# Designing an antibody Fv against an anti-sigma factor antagonist

The target is an anti-sigma factor antagonist from Actinomycetes.

Target sequence: MAEEPLVGTQHTEPAQSPGGLSVLTAVTGDVHVVTPAGEIDHHTGDDLKRALDEVIGAARPRVVLDMRQIGFMDSSGINLLLTAHRAATEAGGWLRLAALTEAVLRTLQLVGVDTVIDCHPTVDQALTG

Starting heavy and light chains, each numbered sequentially: VH: QVQLQESGPGLVKPSETLSLTCTVSGFSVEEHTWHWVRQAPGKGLEWLGVILPYGFTYYNTPFTSRLTISVDTSKNQFSLKLSSVTAADTAVYYCARLQRGSNDHWGQGTLVTVSS VL: EIVLTQSPDFQSVTPKEKVTITCRASQSVGNYLHWYQQKPDQSPKLLIKHASTLVSGIPSRFSGSGSGTDFTLTINSLEAEDAATYYCQQLSASSLTFGQGTKLEIK

Modelled complex:
């Protein structure tokens, strides 16, 4: 006999969000550190795009994207990174990547994106350039 | 396995547009990053610019007003156009796939002479 | 934006000698500095990536060192086929530059 989980609290506490991407933004000095967690694909990319658009909207945006919690990224993620990098550069600022997982780093290297977007092993290194 | 081959006219008249094409085999041109580099006779290597997936381009500052890099996916090619050329644009032009973590790939280079 | 200055511009060397070539960046490039070899009438060839990592297939007599702004390429027993021009190259956000080159000739 299977016992049902207690269901009476679901209407007062929403169900877990569908598997998606969470994004936290912090400021260190004049640099925004954007920290996504999850996977970046065509389903989840809009959340990261909105977060990046907000920080890049400032004059001379300085952005570090902390990728340590991203285990997978597809071609839509590459397009998002390139779009954000171009927008930051055009606004007189920069976008740098930090702490890429081995799988994501290998993908960027195969495509050649890492020849244009700076990739650093740690956030601290990305902050200093 | 990956091969790059430059093609185009070897002689261009001053004030005209220099146009070169790089034919790519082994990779899909739209899925990778491609560079143009040149070398004037007896001089060093000079980076001209790059095209990334989705048509993003970055040009070396002296060339921003004269340089266009583009992709033709139907022919698996990328191209260079440099307008208003002078004798100073005489050089060997290389197309290249430059990577930080694995093999670079360079074309053999093609000499373009700007002369009347 | 980032200028790479190599030294010397030219050096005439004897086989078996140790050769040192330097590259100075106008601002820090971390370890994102690469070394290329170019022989006459040939395309450039990558020797050293990330300041000190020897590319597969390159002879172990080549080595690189440095970080930040000051970098060195060393050839530890020059061979006749090492006569070439050597370039340092850096990659940074939307910018790629080469040093002016160092030409090595065999005496």
């Amino acid at each position: 006999m299977a016992e049902e989980p207690l269901v009476g609290t679901q209407h007062t506490e929403p169900a877990q969000s569908p598997g998606g991407l969470s994004v936290l933004t912090a400021v260190t000095g004049d640099v925004h550190v954007v920290t996504p967690a999850g996977e970046i694909d065509h389903h989840t990319g809009d959340d990261l795009k909105r977060a990046l658009d907000e920080v890049i909207g400032a004059a001379r945006p300085r952005v570090v994207l902390d990728m340590r919690q991203i285990g997978f990224m597809d071609s839509s993620g590459i397009n998002l990174l390139l779009t954000a990098h171009r927008a930051a550069t055009e606004a007189g600022g920069w976008l740098r990547l930090a702490a890429l997982t081995e799988a994501v780093l290998r993908t960027l290297q195969l495509v050649g994106v890492d020849t244009v977007i700076d990739c650093h092993p740690t956030v601290d290194q990305a902050l200093t350039g | 396995q990956v091969q790059l081959q430059e093609s185009g006219p070897g002689l261009v008249k001053p004030s005209e547009t220099l146009s070169l094409t790089c034919t790519v085999s082994g990779f899909s041109v739209e899925e990778h990053t491609w560079h143009w580099v040149r070398q004037a006779p007896g001089k060093g290597l000079e980076w001209l610019g790059v095209i990334l997936p989705y048509g993003f381009t970055y040009y070396n500052t002296p060339f921003t007003s004269r340089l266009t890099i583009s992709v033709d996916t139907s022919k698996n090619q990328f191209s260079l156009k440099l307008s208003s050329v002078t004798a100073a644009d005489t050089a060997v032009y290389y197309c290249a796939r430059l990577q930080r973590g694995s093999n670079d790939h360079w074309g053999q280079g093609t000499l373009v002479t700007v002369s009347s | 934006e980032i200028v790479l200055t190599q030294s010397p511009d030219f050096q005439s060397v004897t086989p078996k000698e140790k050769v040192t070539i330097t590259c100075r960046a106008s601002q820090s490039v971390g370890n994102y500095l690469h070394w290329y070899q170019q022989k006459p009438d040939q395309s450039p060839k990558l020797l050293i990536k990330h300041a000190s990592t020897l590319v597969s297939g390159i002879p172990s007599r080549f080595s690189g060192s440095g970080s930040g702004t000051d970098f060195t390429l060393t050839i530890n027993s020059l061979e006749a086929e090492d006569a070439a021009t050597y370039y340092c190259q850096q990659l940074s956000a939307s910018s790629l530059t080469f040093g002016q080159g160092t030409k090595l000739e065999i005496k």

Every structure and outcome here is a model's prediction, not an experimental result.

## Step 1

We substitute H to F at heavy position 32, G to R at light position 30 and S to H at light position 95. Only the old histidine has steady contacts, touching target L110 and hydrogen-bonding to its backbone. How does this look for binding?

Promising: predicted binding improves, and this becomes our reference, the design to build on. Heavy F32 rests against target L110 and V111, light R30 hydrogen-bonds to target H120 and G129 despite nearby target R96, and light H95 stays free. Either new set of contacts could explain the gain.

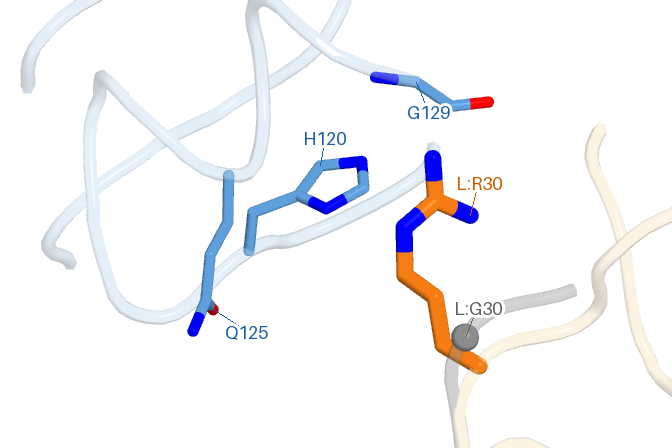
G to R at light position 30, old side chain gray and new orange, with target H120, Q125 and G129 in blue. Here and below, any dashes link polar atoms that lie close in one sampled model; some don't hold up in repeat predictions, and the text doesn't count them.

## Step 2

Next come G to S at heavy position 101 and S to E at light position 94. The glycine grazes target Q109; light S94 shares a backbone hydrogen bond with target V116. Does this variant outperform the reference at binding?

Yes, it is predicted to, and both substitutions stay. Heavy S101 sits against target Q109, while light E94 loses the backbone bond and light L91 leaves target T115. Perhaps the closer fit at Q109 outweighs those losses.

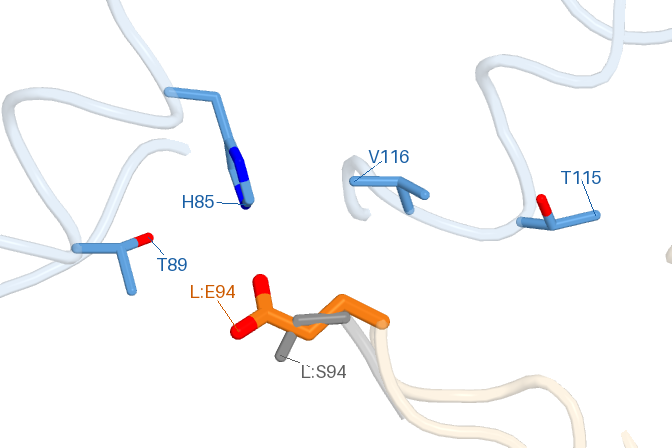
S to E at light position 94, with target H85, T89, T115 and V116.

## Step 3

Take R to L at heavy position 100 and S to Y at light position 92. The arginine lies against target D114 and T115, hydrogen-bonding to the D114 backbone; the serine brushes target D118. Does the antibody bind better?

No, far worse in the prediction, so the reference stands. No reliable complex emerges, but leucine plausibly suits this acidic patch poorly, and tyrosine may crowd it.

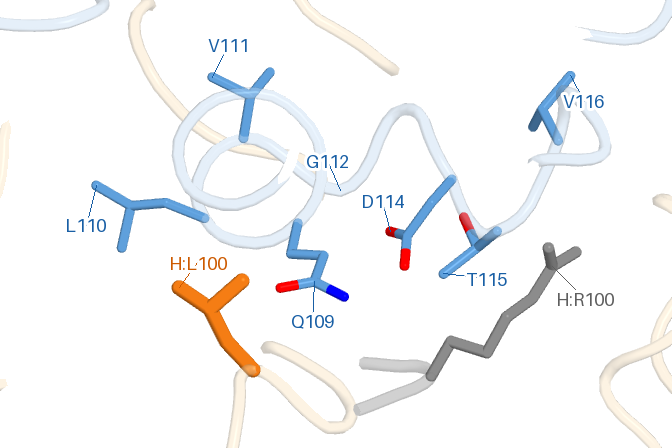
R to L at heavy position 100, overlaid on the reference pose, with target D114 and T115.

## Step 4

Consider Y to F at heavy position 54 and R to G at light position 30. The tyrosine hydrogen-bonds to target S75 and touches N79; the arginine makes a salt bridge with target D118 and a hydrogen bond with H120. Does this reduce affinity?

No, predicted affinity seems steady, and we keep the reference. Heavy F54 contacts target S75, I78 and N79, while light G30 has no steady partner. The lost polar bonds may be dispensable, or offset by new packing.

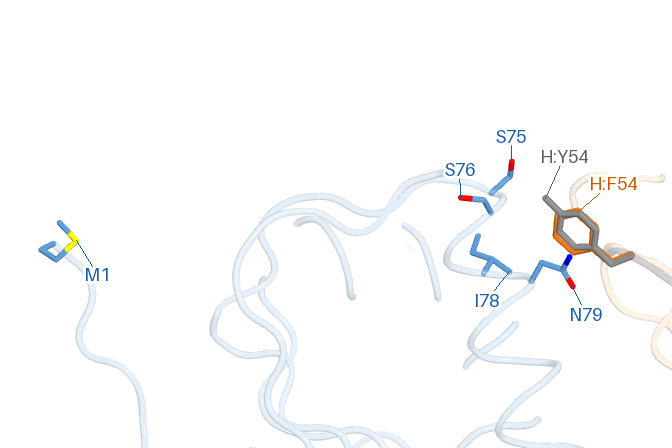
Y to F at heavy position 54, with target S75, I78 and N79.

## Step 5

The heavy chain takes E to S at position 30, Y to G at position 54 and R to L at position 100. The glutamate has no steady partner, the tyrosine meets target S75 and N79, and the arginine meets target D114 and T115. How does binding look?

Poor: predicted binding deteriorates sharply, with no dependable structure, and the variant is dropped. Losing the ring, the arginine or both is the likely cost.

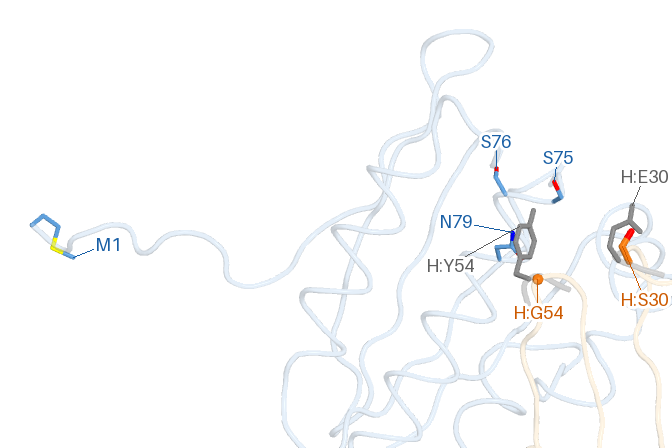
Y to G at heavy position 54 and E to S at heavy position 30, with target S75, S76 and N79.

## Step 6

Now try S to F at heavy position 102 and A to G at light position 93. The serine makes no lasting contact, and the alanine skims target T115. Does this variant outperform the reference?

No, it is predicted to underperform badly, and we set it aside. The model cannot place it confidently; added bulk or a looser loop could be responsible.

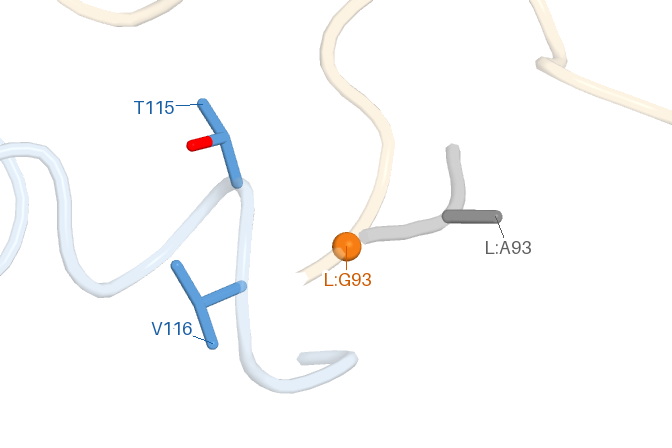
A to G at light position 93, with target T115 and V116.

## Step 7

We substitute P to L at heavy position 53 and A to N at light position 93. The proline rests on target V111; the alanine grazes target T115. Does the antibody bind better?

No, modelled binding is much worse, and neither is kept. Both new residues retain those contacts, but heavy T33 loses its backbone-to-backbone bond with target V111. Proline's rigidity may support that bond, and new contacts from heavy Q99 and R100 apparently cannot compensate.

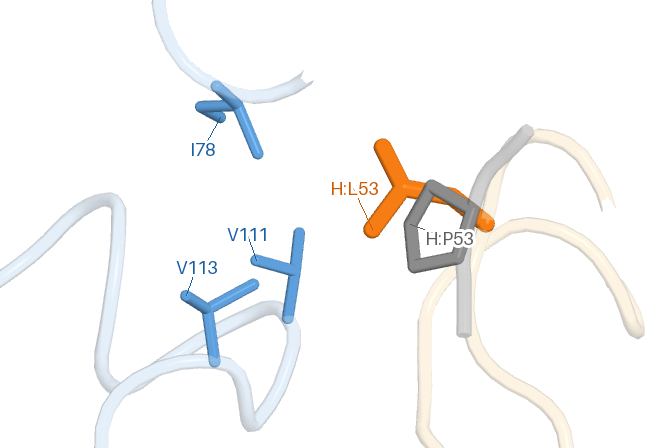
P to L at heavy position 53, with target I78, V111 and V113.

## Step 8

Take E to D at heavy position 31 and A to G at light position 93. The old residues only brush target V111 and T115, respectively. Does trimming them reduce affinity?

No, predicted affinity seems to increase, giving a new reference. The contacts are unchanged and do not explain why. Since light G93 is acceptable here, suspicion for step 6 shifts to heavy F102.

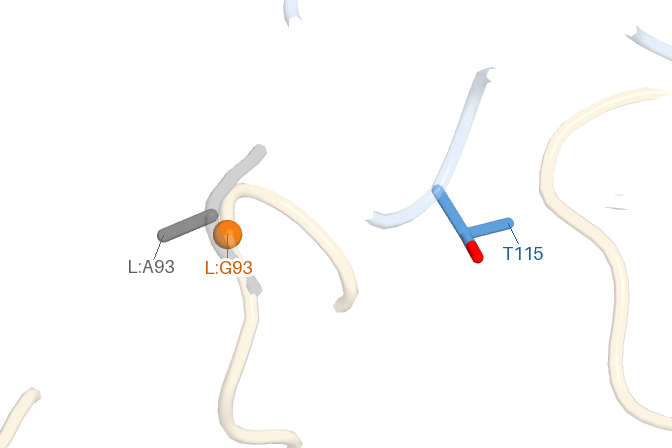
A to G at light position 93, with target T115.

## Step 9

Now pair S to F at heavy position 102 with S to Y at light position 92. The first serine has no steady partner; the second grazes target D118. How does this look for binding?

Poor: computed binding falls steeply, and the reference stays. Without a trustworthy complex, we can only suspect that one or both sites lack room for a ring.

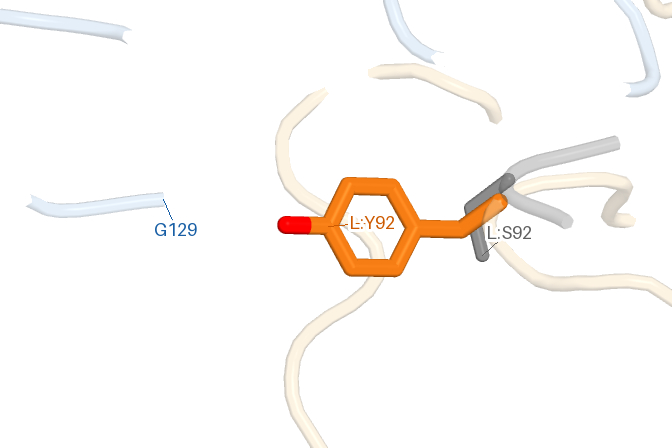
S to Y at light position 92, overlaid on the reference pose, with target G129.

## Step 10

The heavy chain takes Q to L at position 99 and S to F at position 102. The glutamine hydrogen-bonds to the backbone of target Q109; the serine has no lasting contact. Does this variant outperform the reference?

No, it is predicted to fall far short, with no convincing placement, and is discarded. Leucine's side chain cannot make that bond, though heavy F102 may be trouble enough.

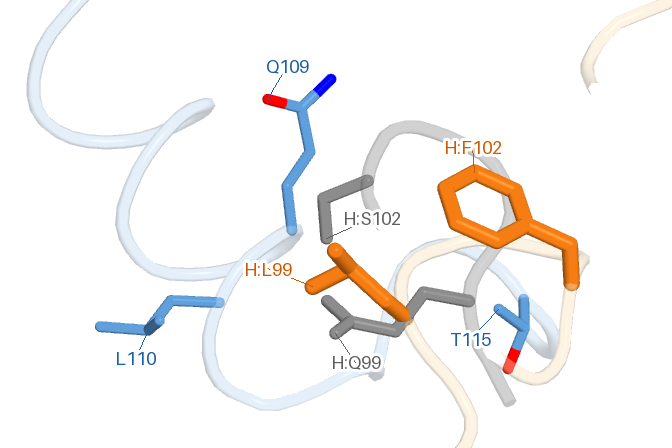
Q to L at heavy position 99 and S to F at heavy position 102, overlaid on the reference pose, with target Q109, L110 and T115.

## Step 11

Consider S to F at heavy position 102 with N to S at light position 31. Neither old residue steadily touches the target. Does the antibody bind better?

No, it is expected to bind far worse, and the reference holds. The bound arrangement is uncertain, but residues outside the contact surface may matter by shaping loops.

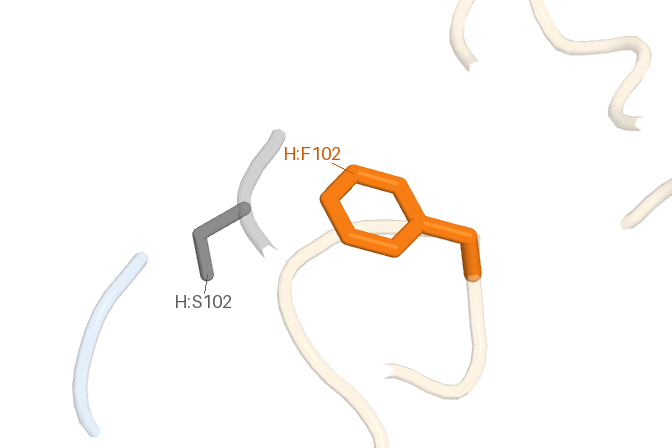
S to F at heavy position 102, overlaid on the reference pose, with no target residue near enough to draw.

## Step 12

The current reference receives R to L at heavy position 100 and S to Y at light position 92. Here the arginine holds target D114 and T115 and forms a salt bridge with D118, which the serine brushes. Does this reduce affinity?

Yes, predicted affinity seems to drop greatly, again without a reliable complex, and the pair is rejected. Losing the charge pairing is a plausible cause.

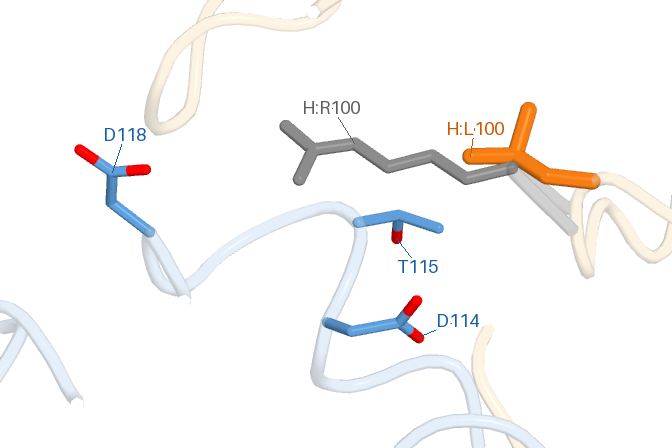
R to L at heavy position 100, with target D114, T115 and D118.

## Step 13

Try Q to L at heavy position 99 and R to L at heavy position 100. The glutamine bonds to the target backbone at Q109; the arginine engages target D114, T115 and D118. How does binding look?

Poor: modelled binding deteriorates severely, and neither stays. Heavy L99 merely skims target Q109 through G112, heavy L100 keeps only target T115, and heavy R97 loses its bond to the target L110 backbone. This loop appears to need polar side chains.

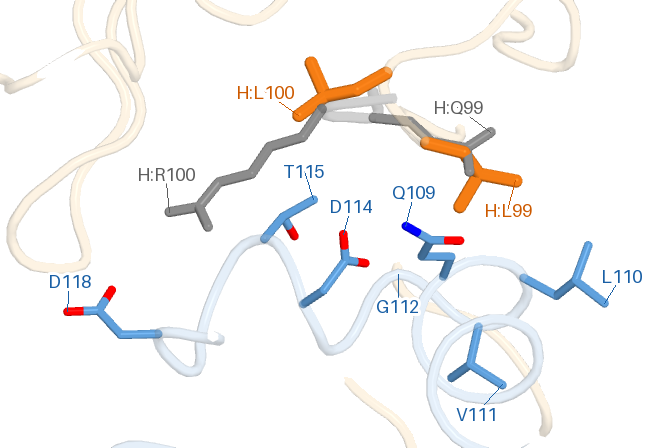
Q to L at heavy position 99 and R to L at heavy position 100, with target Q109, D114, T115 and D118.

## Step 14

Next are S to F at heavy position 102 and D to T at heavy position 104. Neither old residue has a steady target contact. Does this variant outperform the reference?

No, it underperforms by a wide predicted margin and is dropped. Heavy F102 reaches target L110, among other gains, but heavy R97 loses its bond there, heavy T33 leaves target G112 and heavy F56 leaves target R86. The new packing seems to displace more useful contacts.

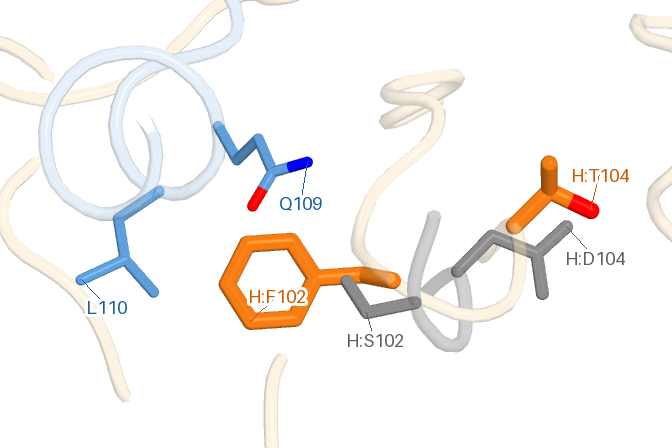
S to F at heavy position 102 and D to T at heavy position 104, with target Q109 and L110.

## Step 15

Take T to Q at heavy position 33 and R to K at heavy position 100. The threonine hydrogen-bonds to the target V111 backbone and touches G112; the arginine engages target D114, T115 and D118. Does the antibody bind better?

No, far worse by prediction, with no credible complex, so the reference remains. Lysine keeps the charge but may miss arginine's bonding geometry, or glutamine may be too long.

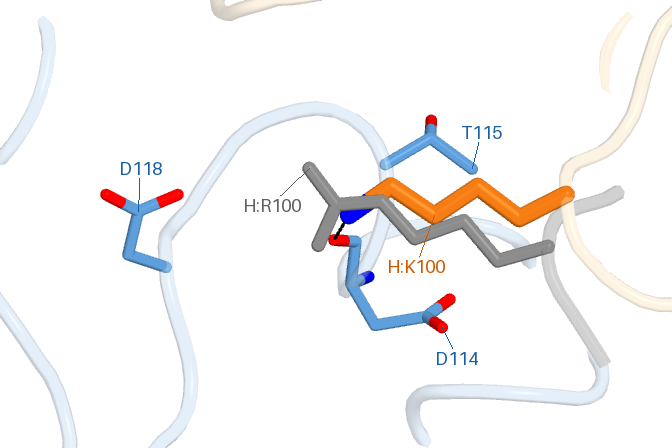
R to K at heavy position 100, with target D114, T115 and D118.

## Step 16

Consider F to M at heavy position 32 and Y to F at heavy position 58. The phenylalanine lies on target L110, the tyrosine on target R86 and V116. Does this reduce affinity?

Yes, computed affinity seems to plunge, and both are discarded. Heavy M32 touches target L110 and V111, but heavy F58 keeps only target V116, and the heavy T57 backbone loses its bond to target R86. Loosening the hold on R86 may be the cost.

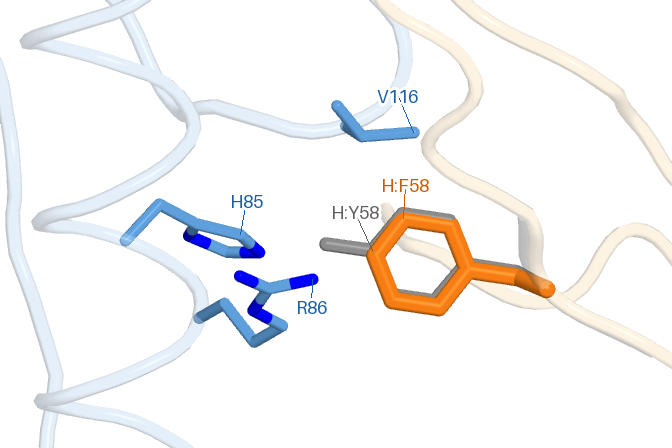
Y to F at heavy position 58, with target H85, R86 and V116.

## Step 17

We substitute F to H at heavy position 32 and E to S at light position 94, restoring starting residues. The phenylalanine contacts target L110; the glutamate brushes target H85, T89, T115 and V116. How does binding look?

Poor: predicted binding deteriorates, and the reference stands. Heavy H32 regains its bond to the target L110 backbone, while light S94 makes only glancing contacts. A nonpolar ring may suit that leucine better, though the two effects are not separated.

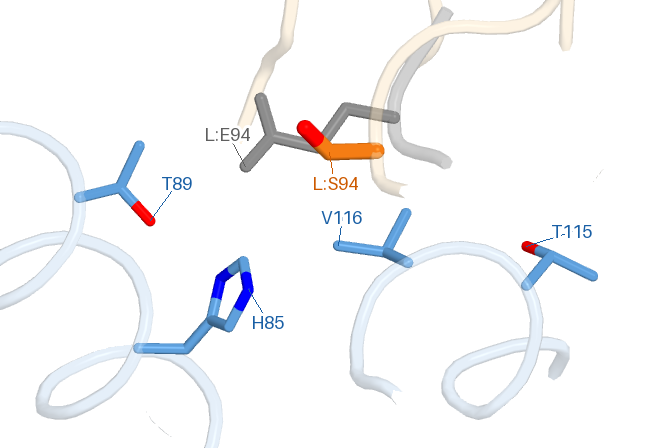
E to S at light position 94, with target H85, T89, T115 and V116.

## What does this target want?

The best design comes from step 8, includes the substitutions of steps 1 and 2, and is predicted to bind far better than the start.

Its sequence: VH: QVQLQESGPGLVKPSETLSLTCTVSGFSVEDFTWHWVRQAPGKGLEWLGVILPYGFTYYNTPFTSRLTISVDTSKNQFSLKLSSVTAADTAVYYCARLQRSSNDHWGQGTLVTVSS VL: EIVLTQSPDFQSVTPKEKVTITCRASQSVRNYLHWYQQKPDQSPKLLIKHASTLVSGIPSRFSGSGSGTDFTLTINSLEAEDAATYYCQQLSGEHLTFGQGTKLEIK

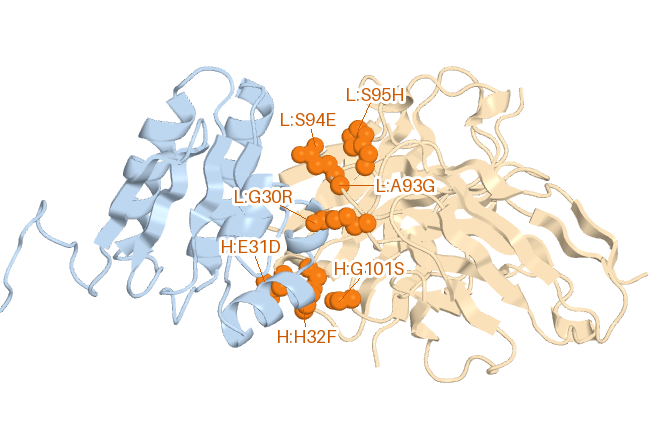
The final complex, target pale blue and binder pale orange, with side chains that differ from the start as orange spheres.

The predictions favor an interface carried by the heavy chain. Along target Q109 to G112, they favor nonpolar heavy F32 and P53 against side chains, small heavy S101 beside Q109, and polar heavy T33, R97 and Q99 bonding to the backbone. The target surface from S75 to R86, together with V116, takes hydrophobic heavy L52 and aromatic heavy Y54, F56 and Y58, while the heavy T57 backbone holds R86. Acidic target D114 and D118 suit arginine at heavy position 100; light R30 appears more dispensable.

Because substitutions always come in groups, the warnings are inferences. The predictions favor keeping heavy position 102 and light position 92 small, preserving heavy T33, P53 and Y58, and avoiding leucine in place of the hydrogen-bonding side chains at heavy positions 99 and 100.